The starting design was a 121-residue nanobody (VHH) modelled against a DUF1330 domain-containing protein. All structures and binding effects described here were computed, not measured.

Target sequence: MTAKIPEEGIEKFNEYESHVLPLLHEHGAKMERRLQSPDRLIEIHIIWFPSSQSFENYCTDPRRNEHIYLLVESGAEIELRVMKDLK

Starting nanobody: QVQLVESGGGLVQAGGSLRLSCAASGYTDSITFIGWFRQAPGKEREGVAAMFVKNGETLYADSVKGRFTISRDKGKNTVYLQMDSLKPEDTATYYCAALTVDPGGILRAHWGQGTQVTVSS

Here is the predicted structure of the unmutated complex.
């Protein structure tokens, strides 16, 4: 996941993350890297899921939907990409 | 791009009803979420009612449950907020907002201009 966050939306985005990121472990997922740009306007997350079904279950978890207003108010732009580990 | 235009605001007495409309244009098939927000003078903007397009799930603020209903027409170009049993506390500027996923896979919010709702006691 890559998030680009307008300066005025950083607090709302952080609040959104505080509610939804803890749900990752309930789907067997692990936050492998959580990176922030020096100006705090970009976050990059590398998240491992045990299966594509686990990822879909996290994405559709209704507990995430309860906090959607924070994401919308933040003005964050979110890009999701499914990746493979190259060995 | 998606453009949102709100309409249906006005002045109404307490206990009355209004129906707000949000007309969406542009790449409307990319909309994944659409909802209503409001901002009263001197307060932060808050979510009021929303619809998740994929599964039809709705979400309401506790303060409006049982009084407000979000709906979407068959053409899916217009979303409505039916507001019943209005209270003076519902006085605010009401905004429509949508989340889209563009062909590049980027999720982004879009906002309308707002429509004023005033509820007199």
């Amino acid at each position: 996941m890559t998030a680009k966050i307008p300066e005025e939306g950083i607090e709302k985005f952080n609040e959104y993350e505080s509610h939804v990121l803890p749900l990752l472990h309930e789907h067997g997922a692990k936050m492998e890297r959580r990176l922030q740009s020096p100006d705090r306007l970009i976050e990059i997350h590398i998240i491992w899921f045990p299966s594509s079904q686990s990822f879909e279950n996290y994405c559709t978890d209704p507990r995430r939907n309860e906090h959607i207003y924070l994401l919308v108010e933040s003005g964050a732009e979110i890009e999701l990409r499914v990746m493979k580990d190259l060995k | 791009q998606v453009q949102l235009v709100e309409s249906g605001g006005g002045l109404v007495q307490a206990g009355g009803s209004l129906r707000l409309s949000c007309a969406a244009s542009g790449y409307t098939d990319s909309i994944t979420f659409i909802g209503w927000f409001r901002q009263a003078p001197g307060k932060e903007r808050e979510g009021v009612a929303a619809m998740f397009v994929k599964n039809g799930e709705t979400l309401y603020a506790d303060s409006v449950k049982g009084r407000f209903t979000i709906s979407r027409d068959k053409g899916k170009n217009t979303v409505y907020l039916q507001m019943d049993s209005l209270k003076p506390e519902d006085t605010a500027t009401y905004y429509c907002a949508a989340l889209t996923v563009d062909p590049g896979g980027i999720l982004r919010a879009h906002w309308g201009q707002g429509t004023q709702v005033t509820v007199s006691s």

Numbering runs sequentially along each chain, not by an antibody scheme. The nanobody sat against a target helix presenting Ile68, Tyr69 and Val72, and covered this hydrophobic patch with its own Phe33, Phe37, Ala50, Phe52, Leu59, Leu99 and Trp111. Nearby, its Glu57 hydrogen-bonded to target Asn65, and Leu107 in CDR3 paired backbone to backbone with Ile78 on a target strand. Binder Glu44, Arg45 and Arg108 formed salt bridges with target Lys12, Glu73 and Glu77, respectively. Each step modified the current lead, the best design up to that point.

The first step, Phe33Trp + Phe52Met, raised predicted affinity. In CDR1, Trp33 kept the contacts with target Ile68, Tyr69 and Val72, and in CDR2, Met52 stayed against target Asn65 and Ile68. A broader ring beside a more flexible neighbor may have fitted the helix better, though neither replacement was tested alone. Both were carried forward.

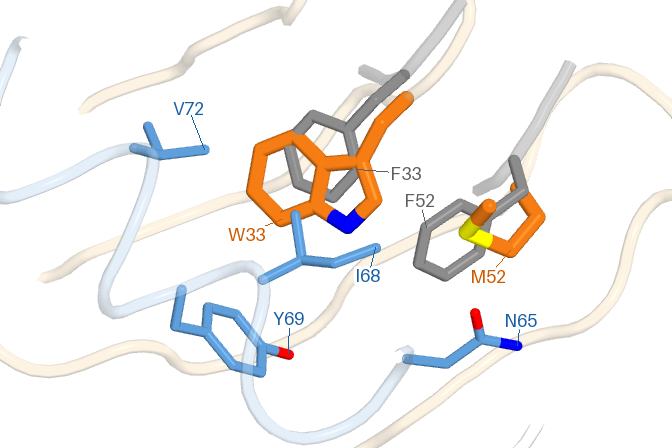
Phe33Trp + Phe52Met beside target Asn65, Ile68, Tyr69 and Val72, with old side chains in gray, new ones in orange and target residues in blue. These views use one predicted model apiece and draw its polar contacts as dashes; the text follows the consensus of the predictions, so the two can differ.

With Leu99Glu + Gly104Arg + Leu107Ile, predicted affinity fell sharply. Of these CDR3 residues, Leu99 had rested on target Val72, Gly104 had grazed target Glu79, and Leu107 had paired with the strand. The variant could not be placed reliably, so its contacts are unknown. A charge facing the hydrophobic patch is one plausible cause, and the set was discarded.

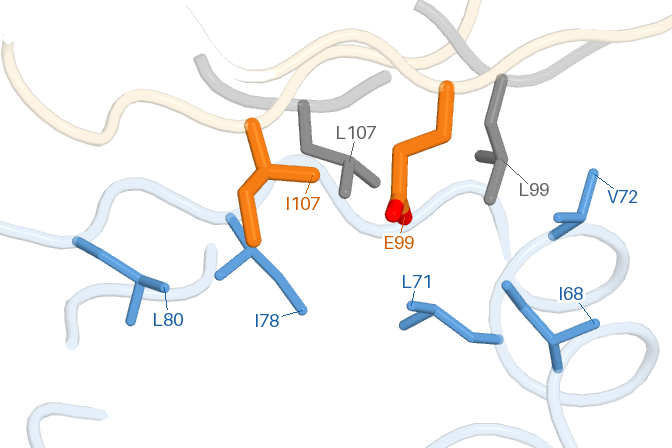
Leu107Ile and Leu99Glu with target Ile68, Leu71, Val72, Ile78 and Leu80.

Trp33Phe + Met52Phe + Ala109Pro left predicted affinity about the same, and the current lead stood. The restored phenylalanines met the same helix residues, while CDR3 position 109 traded target Val72 for Gly75, in the loop after the helix. Since undoing the first step should have cost something, the proline may have compensated.

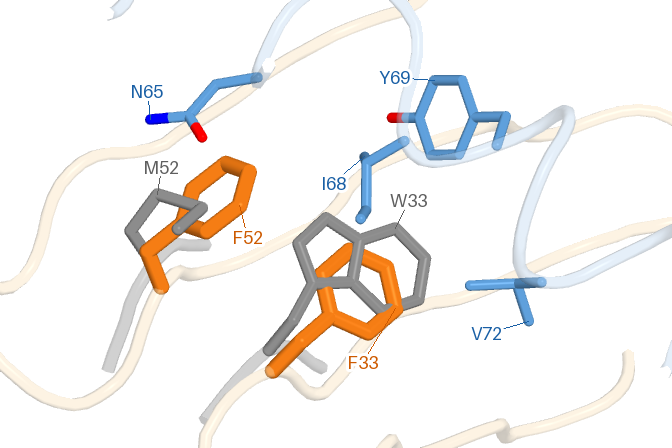
Trp33Phe and Met52Phe with target Asn65, Ile68, Tyr69 and Val72.

Leu99Phe + Leu107Ala + Ala109Gly was computed to be unfavorable and was dropped. Phe99 reached target Leu71 as well as Val72, and Ala107 kept the backbone bond to the strand, but Gly109, lacking a side chain, let go of target Val72. Binder Ala49 and Ala50 also lost their backbone hydrogen bonds to target Tyr69, suggesting that changes in CDR3 can disturb the fit elsewhere.

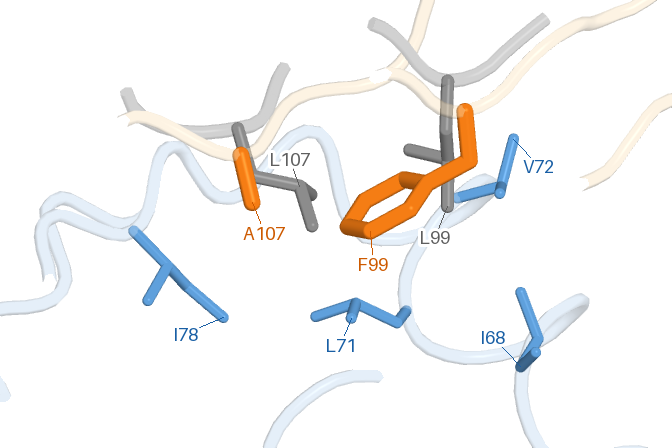
Leu99Phe and Leu107Ala with target Ile68, Leu71, Val72 and Ile78.

Leu59Thr + Leu107Ala + Arg108Ile brought a large fall in predicted affinity. Ile108 still lay against target Glu77 but had no charge to sustain the salt bridge. Position 59 in CDR2 shifted from target Asn65 to Glu66, and although Ala107 stayed paired with the strand, binder Ala49 and Ala50 again lost their bonds to target Tyr69. The missing polar contacts probably contributed, and nothing was kept.

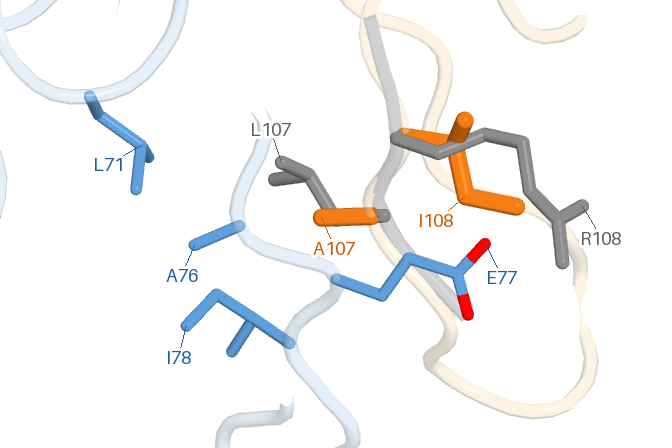
Leu107Ala and Arg108Ile with target Leu71, Ala76, Glu77 and Ile78.

After Met52Trp + Leu59Gln, predicted affinity fell, leaving the current lead in place. Trp52 touched the same residues as the methionine, and Gln59 hydrogen-bonded to the backbone of target Asn65 while leaning on target Tyr69. However, the bonds from binder Glu57 to target Asn65 and from binder Ala50 to target Tyr69 disappeared. The new hydrogen bond apparently did not repay those losses.

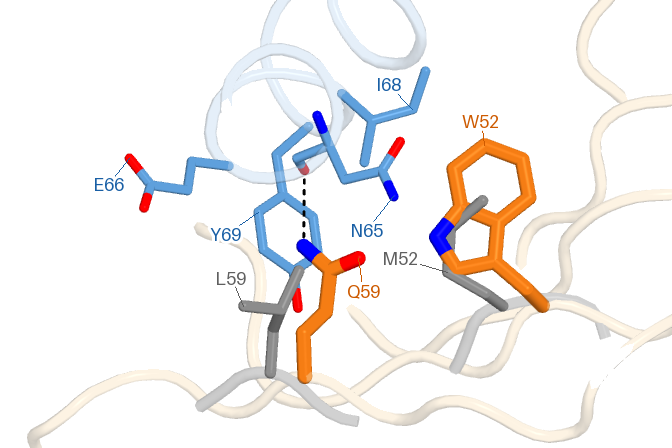
Leu59Gln and Met52Trp with target Asn65, Glu66, Ile68 and Tyr69.

Trp33Met + Gly105Ile was computed to be strongly unfavorable and was set aside. Met33 retained target Ile68 but lost Tyr69 and Val72, as though a slender chain could not span the patch as a ring did. Ile105 in CDR3 only brushed the strand, much like the glycine, and the salt bridge between binder Arg45 and target Glu73 was lost.

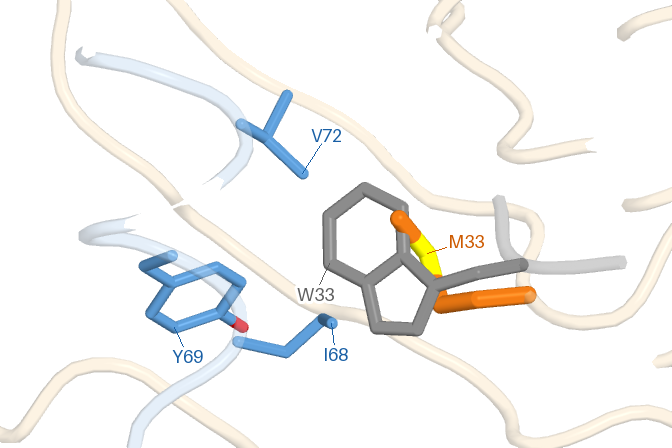
Trp33Met with target Ile68, Tyr69 and Val72.

With Lys54Arg + Leu107Ile + Ala109Pro, predicted affinity rose. Ile107 added side-chain packing on target Ile78 to its backbone bond, and Pro109 touched both target Val72 and Gly75. Arg54 in CDR2 made only a glancing contact with target Thr60, where the lysine had no steady partner. Beta-branched isoleucine suits an extended backbone and proline stiffens a loop, so the pair may have steadied CDR3 along the strand. All three replacements entered the current lead.

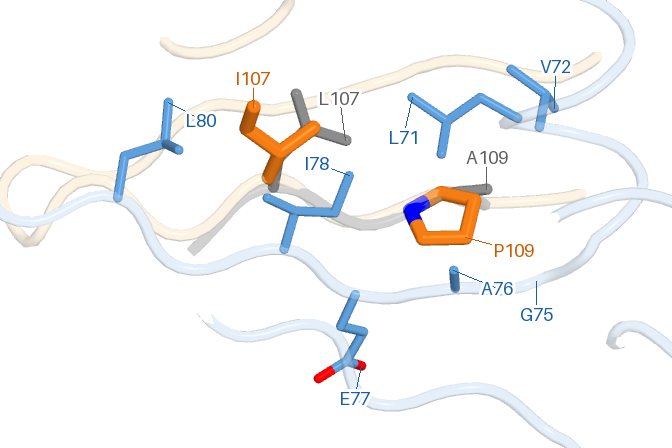
Leu107Ile and Ala109Pro with target residues including Val72, Gly75, Ile78 and Leu80.

Ala97Val + Ile107Asn sent predicted affinity down steeply and was rejected. In CDR3, Ala97 had been just within reach of target Val72, and Ile107 had lain against target Ile78. No dependable model of the new complex emerged, so crowding at 97 and a poorly suited amide at 107 remain conjectures.

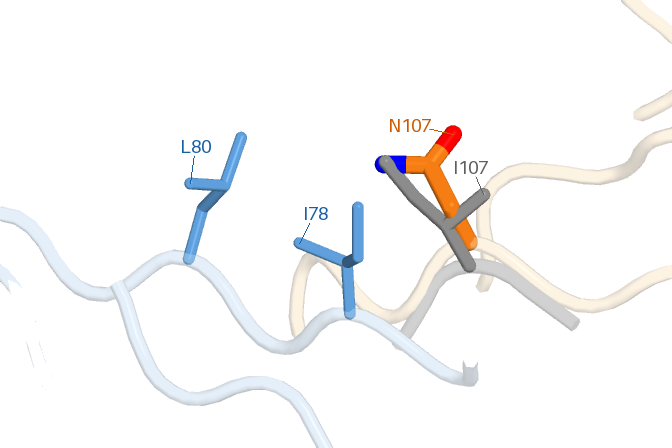
Ile107Asn with target Ile78 and Leu80.

Ile34Met + Asn55Asp + Gly105Asn made little difference to predicted affinity and was not retained. Binder positions 34 and 55 had no lasting target contact before or after. Gly105 by now formed a backbone hydrogen bond with target Leu80, and Asn105 preserved it while adding packing on that residue, without a net benefit for the set.

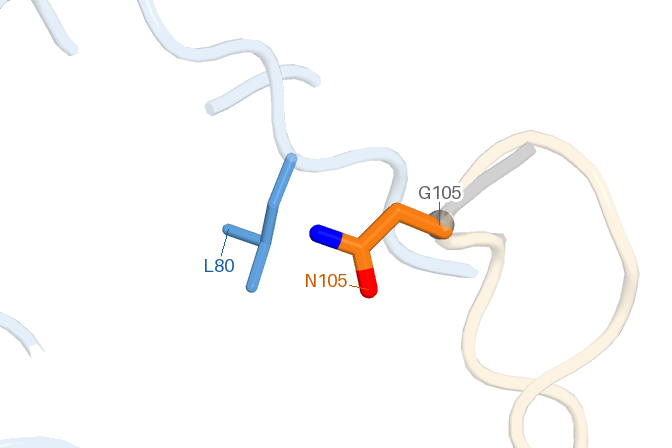
Gly105Asn with target Leu80.

For Ala50Met + Leu99Ala + Ile107Val, the computed effect was very unfavorable, and the current lead stayed. Ala50 had nestled against target Tyr69, Leu99 against target Val72 and Ile107 against target Ile78. The variant's placement was too uncertain to read contacts from. Enlarging the first side chain while trimming the others could have created both crowding and gaps.

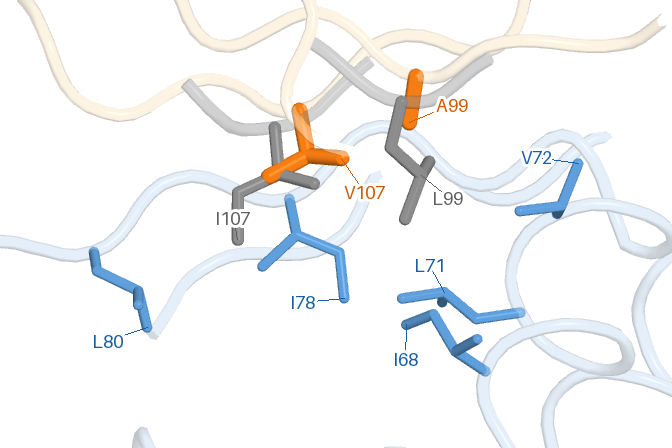
Ile107Val and Leu99Ala with target Ile68, Leu71, Val72, Ile78 and Leu80.

Trp33Val + Glu57Arg + Ile107Leu lowered predicted affinity greatly and was discarded. The small Val33 reached only Ile68 of the target patch, and Arg57 gave up the hydrogen bond to target Asn65 without finding another partner. Leu107 maintained both kinds of contact with target Ile78, which suggests that the damage lay mainly along the helix.

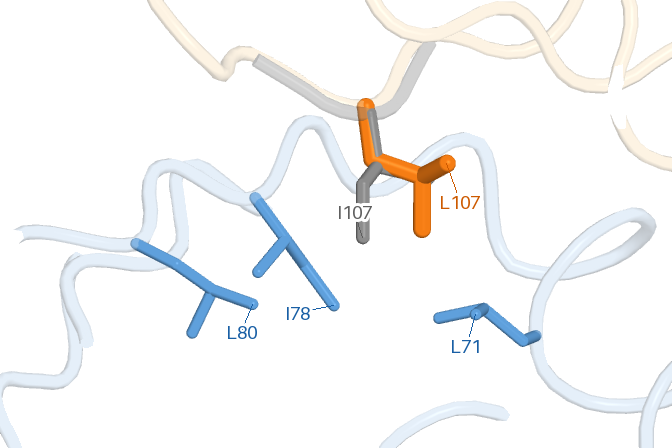
Ile107Leu with target Leu71, Ile78 and Leu80.

Under Ile107His + Arg108Tyr, predicted affinity fell far below that of the current lead. The old residues had gripped target Ile78 and Glu77, and the new ones yielded no trustworthy arrangement. Tyrosine cannot supply arginine's positive charge, and two adjacent rings may have fitted the strand poorly.

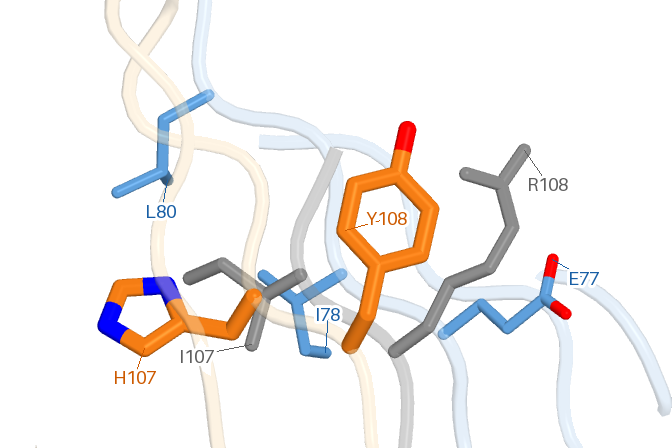
Ile107His + Arg108Tyr with target Glu77, Ile78 and Leu80.

Met52Leu + Arg108Val + Pro109Lys was computed to be highly unfavorable and went no further. It altered the side chain facing target Asn65 and Ile68, removed the charge paired with target Glu77, and put a lysine where proline had met target Val72 and Gly75. Without a reliable structure, the loss could not be apportioned.

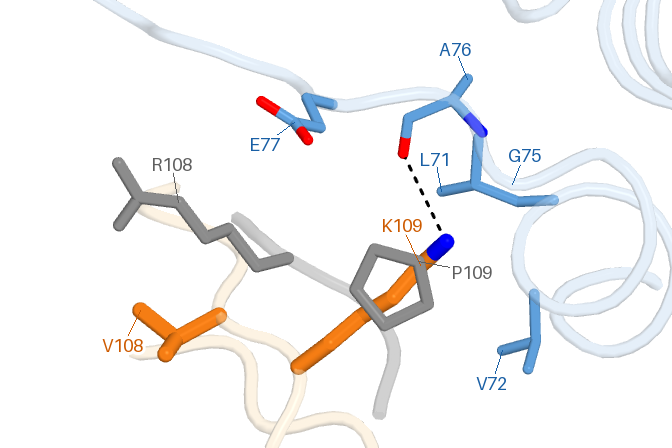
Pro109Lys and Arg108Val with target Leu71, Val72, Gly75, Ala76 and Glu77.

With Leu59Ile + Ile107Thr, predicted affinity held roughly steady, so the current lead was unchanged. Ile59 kept its contacts with target Asn65 and Tyr69 and added Glu66. Thr107 lost the packing on target Ile78 but preserved the backbone bond. Position 107 could therefore accept a polar residue in this setting, perhaps because threonine is comfortable in a strand.

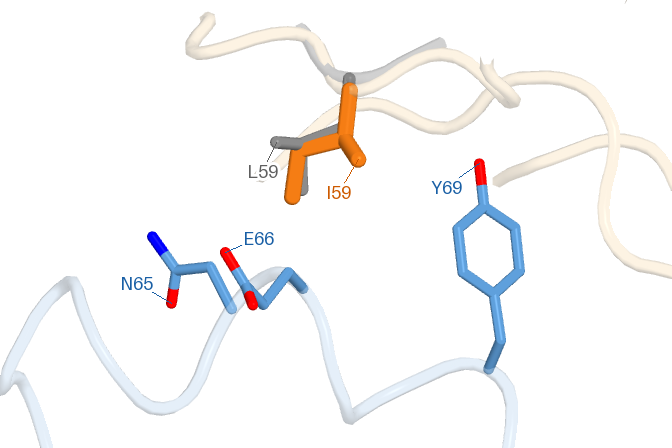
Leu59Ile with target Asn65, Glu66 and Tyr69.

Val101Met + Pro103Gly + Gly105Asn was computed to be favorable, and all three joined the current lead. Asn105 kept the backbone pairing with target Leu80 and made a further hydrogen bond to that residue's backbone. Binder positions 101 and 103 had no steady target contact either way. Because Gly105Asn had earlier been part of a neutral step, its new companions may have helped by letting the loop reshape.

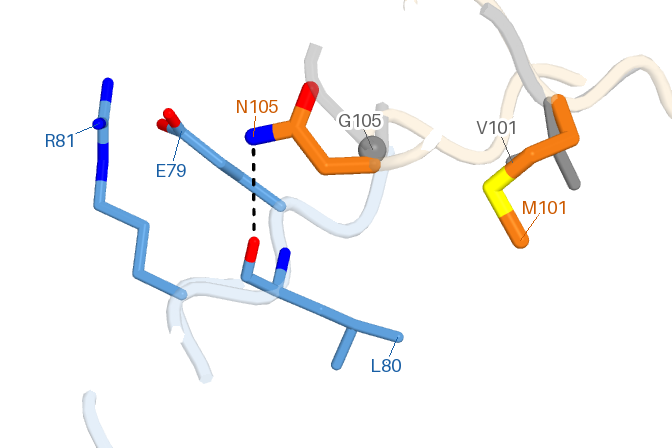
Gly105Asn and Val101Met with target Glu79, Leu80 and Arg81.

Glu57Tyr + Leu99His produced a steep fall in predicted affinity and was not adopted. Tyr57 merely rested on target Asn65, where glutamate had accepted a hydrogen bond. His99 touched target Leu71 in addition to Val72, but a polar ring is probably a poor partner for those aliphatic side chains.

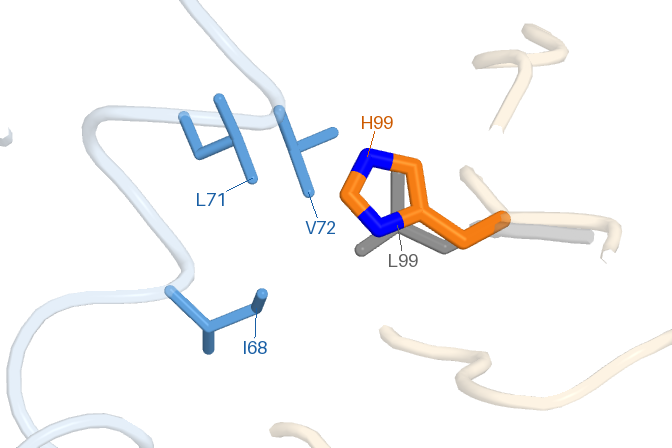
Leu99His with target Ile68, Leu71 and Val72.

Following Trp33Val + Glu57Asp + Ile107Leu, predicted affinity fell. Val33 again lost target Tyr69 and Val72, and Leu107 kept only its backbone bond to target Ile78. Asp57 carried the same charge as glutamate yet lost the bond to target Asn65, plausibly because it is one carbon shorter.

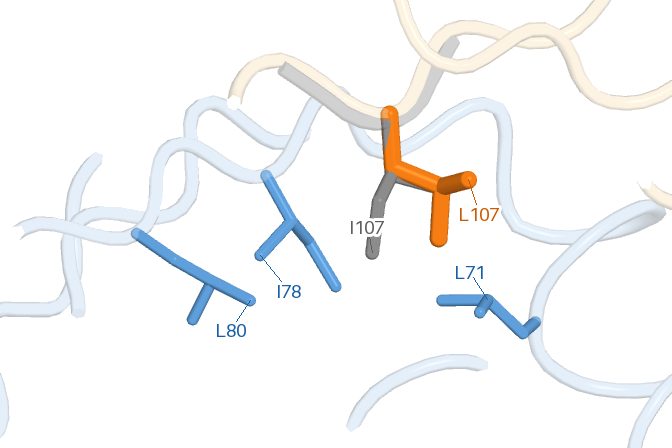
Ile107Leu with target Leu71, Ile78 and Leu80.

The best design overall thus carried Phe33Trp + Phe52Met + Lys54Arg + Val101Met + Pro103Gly + Gly105Asn + Leu107Ile + Ala109Pro, and its predicted affinity was far above that of the start.

Final nanobody: QVQLVESGGGLVQAGGSLRLSCAASGYTDSITWIGWFRQAPGKEREGVAAMMVRNGETLYADSVKGRFTISRDKGKNTVYLQMDSLKPEDTATYYCAALTMDGGNIIRPHWGQGTQVTVSS

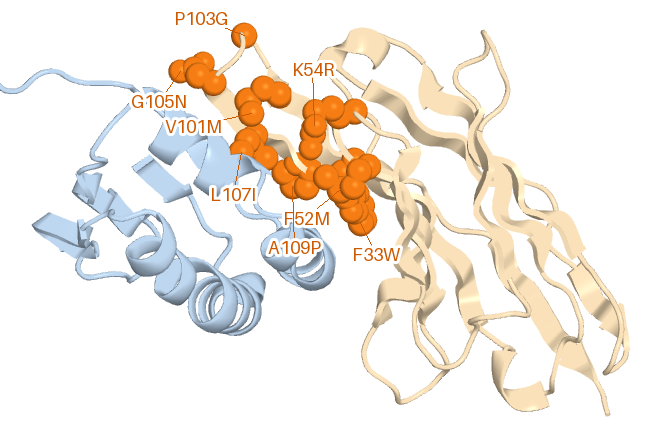
The whole final complex, with the target in pale blue, the binder in pale orange and side chains that differ from the start as orange spheres.

The predictions favor a binder that covers this target's helix and pairs with the neighboring strand, although replacements always came in groups, so preferences at single positions are inferences. Over target Ile68, Tyr69 and Val72, they favor an aromatic residue at binder position 33, best seen as tryptophan alongside Met52, with a small Ala50 and an aliphatic Leu99. Framework Phe37 and Trp111, and the salt bridges from binder Glu44 and Arg45, complete this face but were never varied.

Along the strand, the predictions favor backbone pairing from binder positions 105 and 107 to target Leu80 and Ile78. The best combination had asparagine at 105, isoleucine at 107 (where threonine was also tolerated) and proline at 109 beside target Gly75. Among the polar contacts, they favor binder Glu57 reaching target Asn65 and binder Arg108 pairing with target Glu77. They argue against small or non-aromatic residues at 33, charged or polar ones at 99, removing the charge at 108, and gaining new contacts at the cost of existing hydrogen bonds to target Asn65 and Tyr69.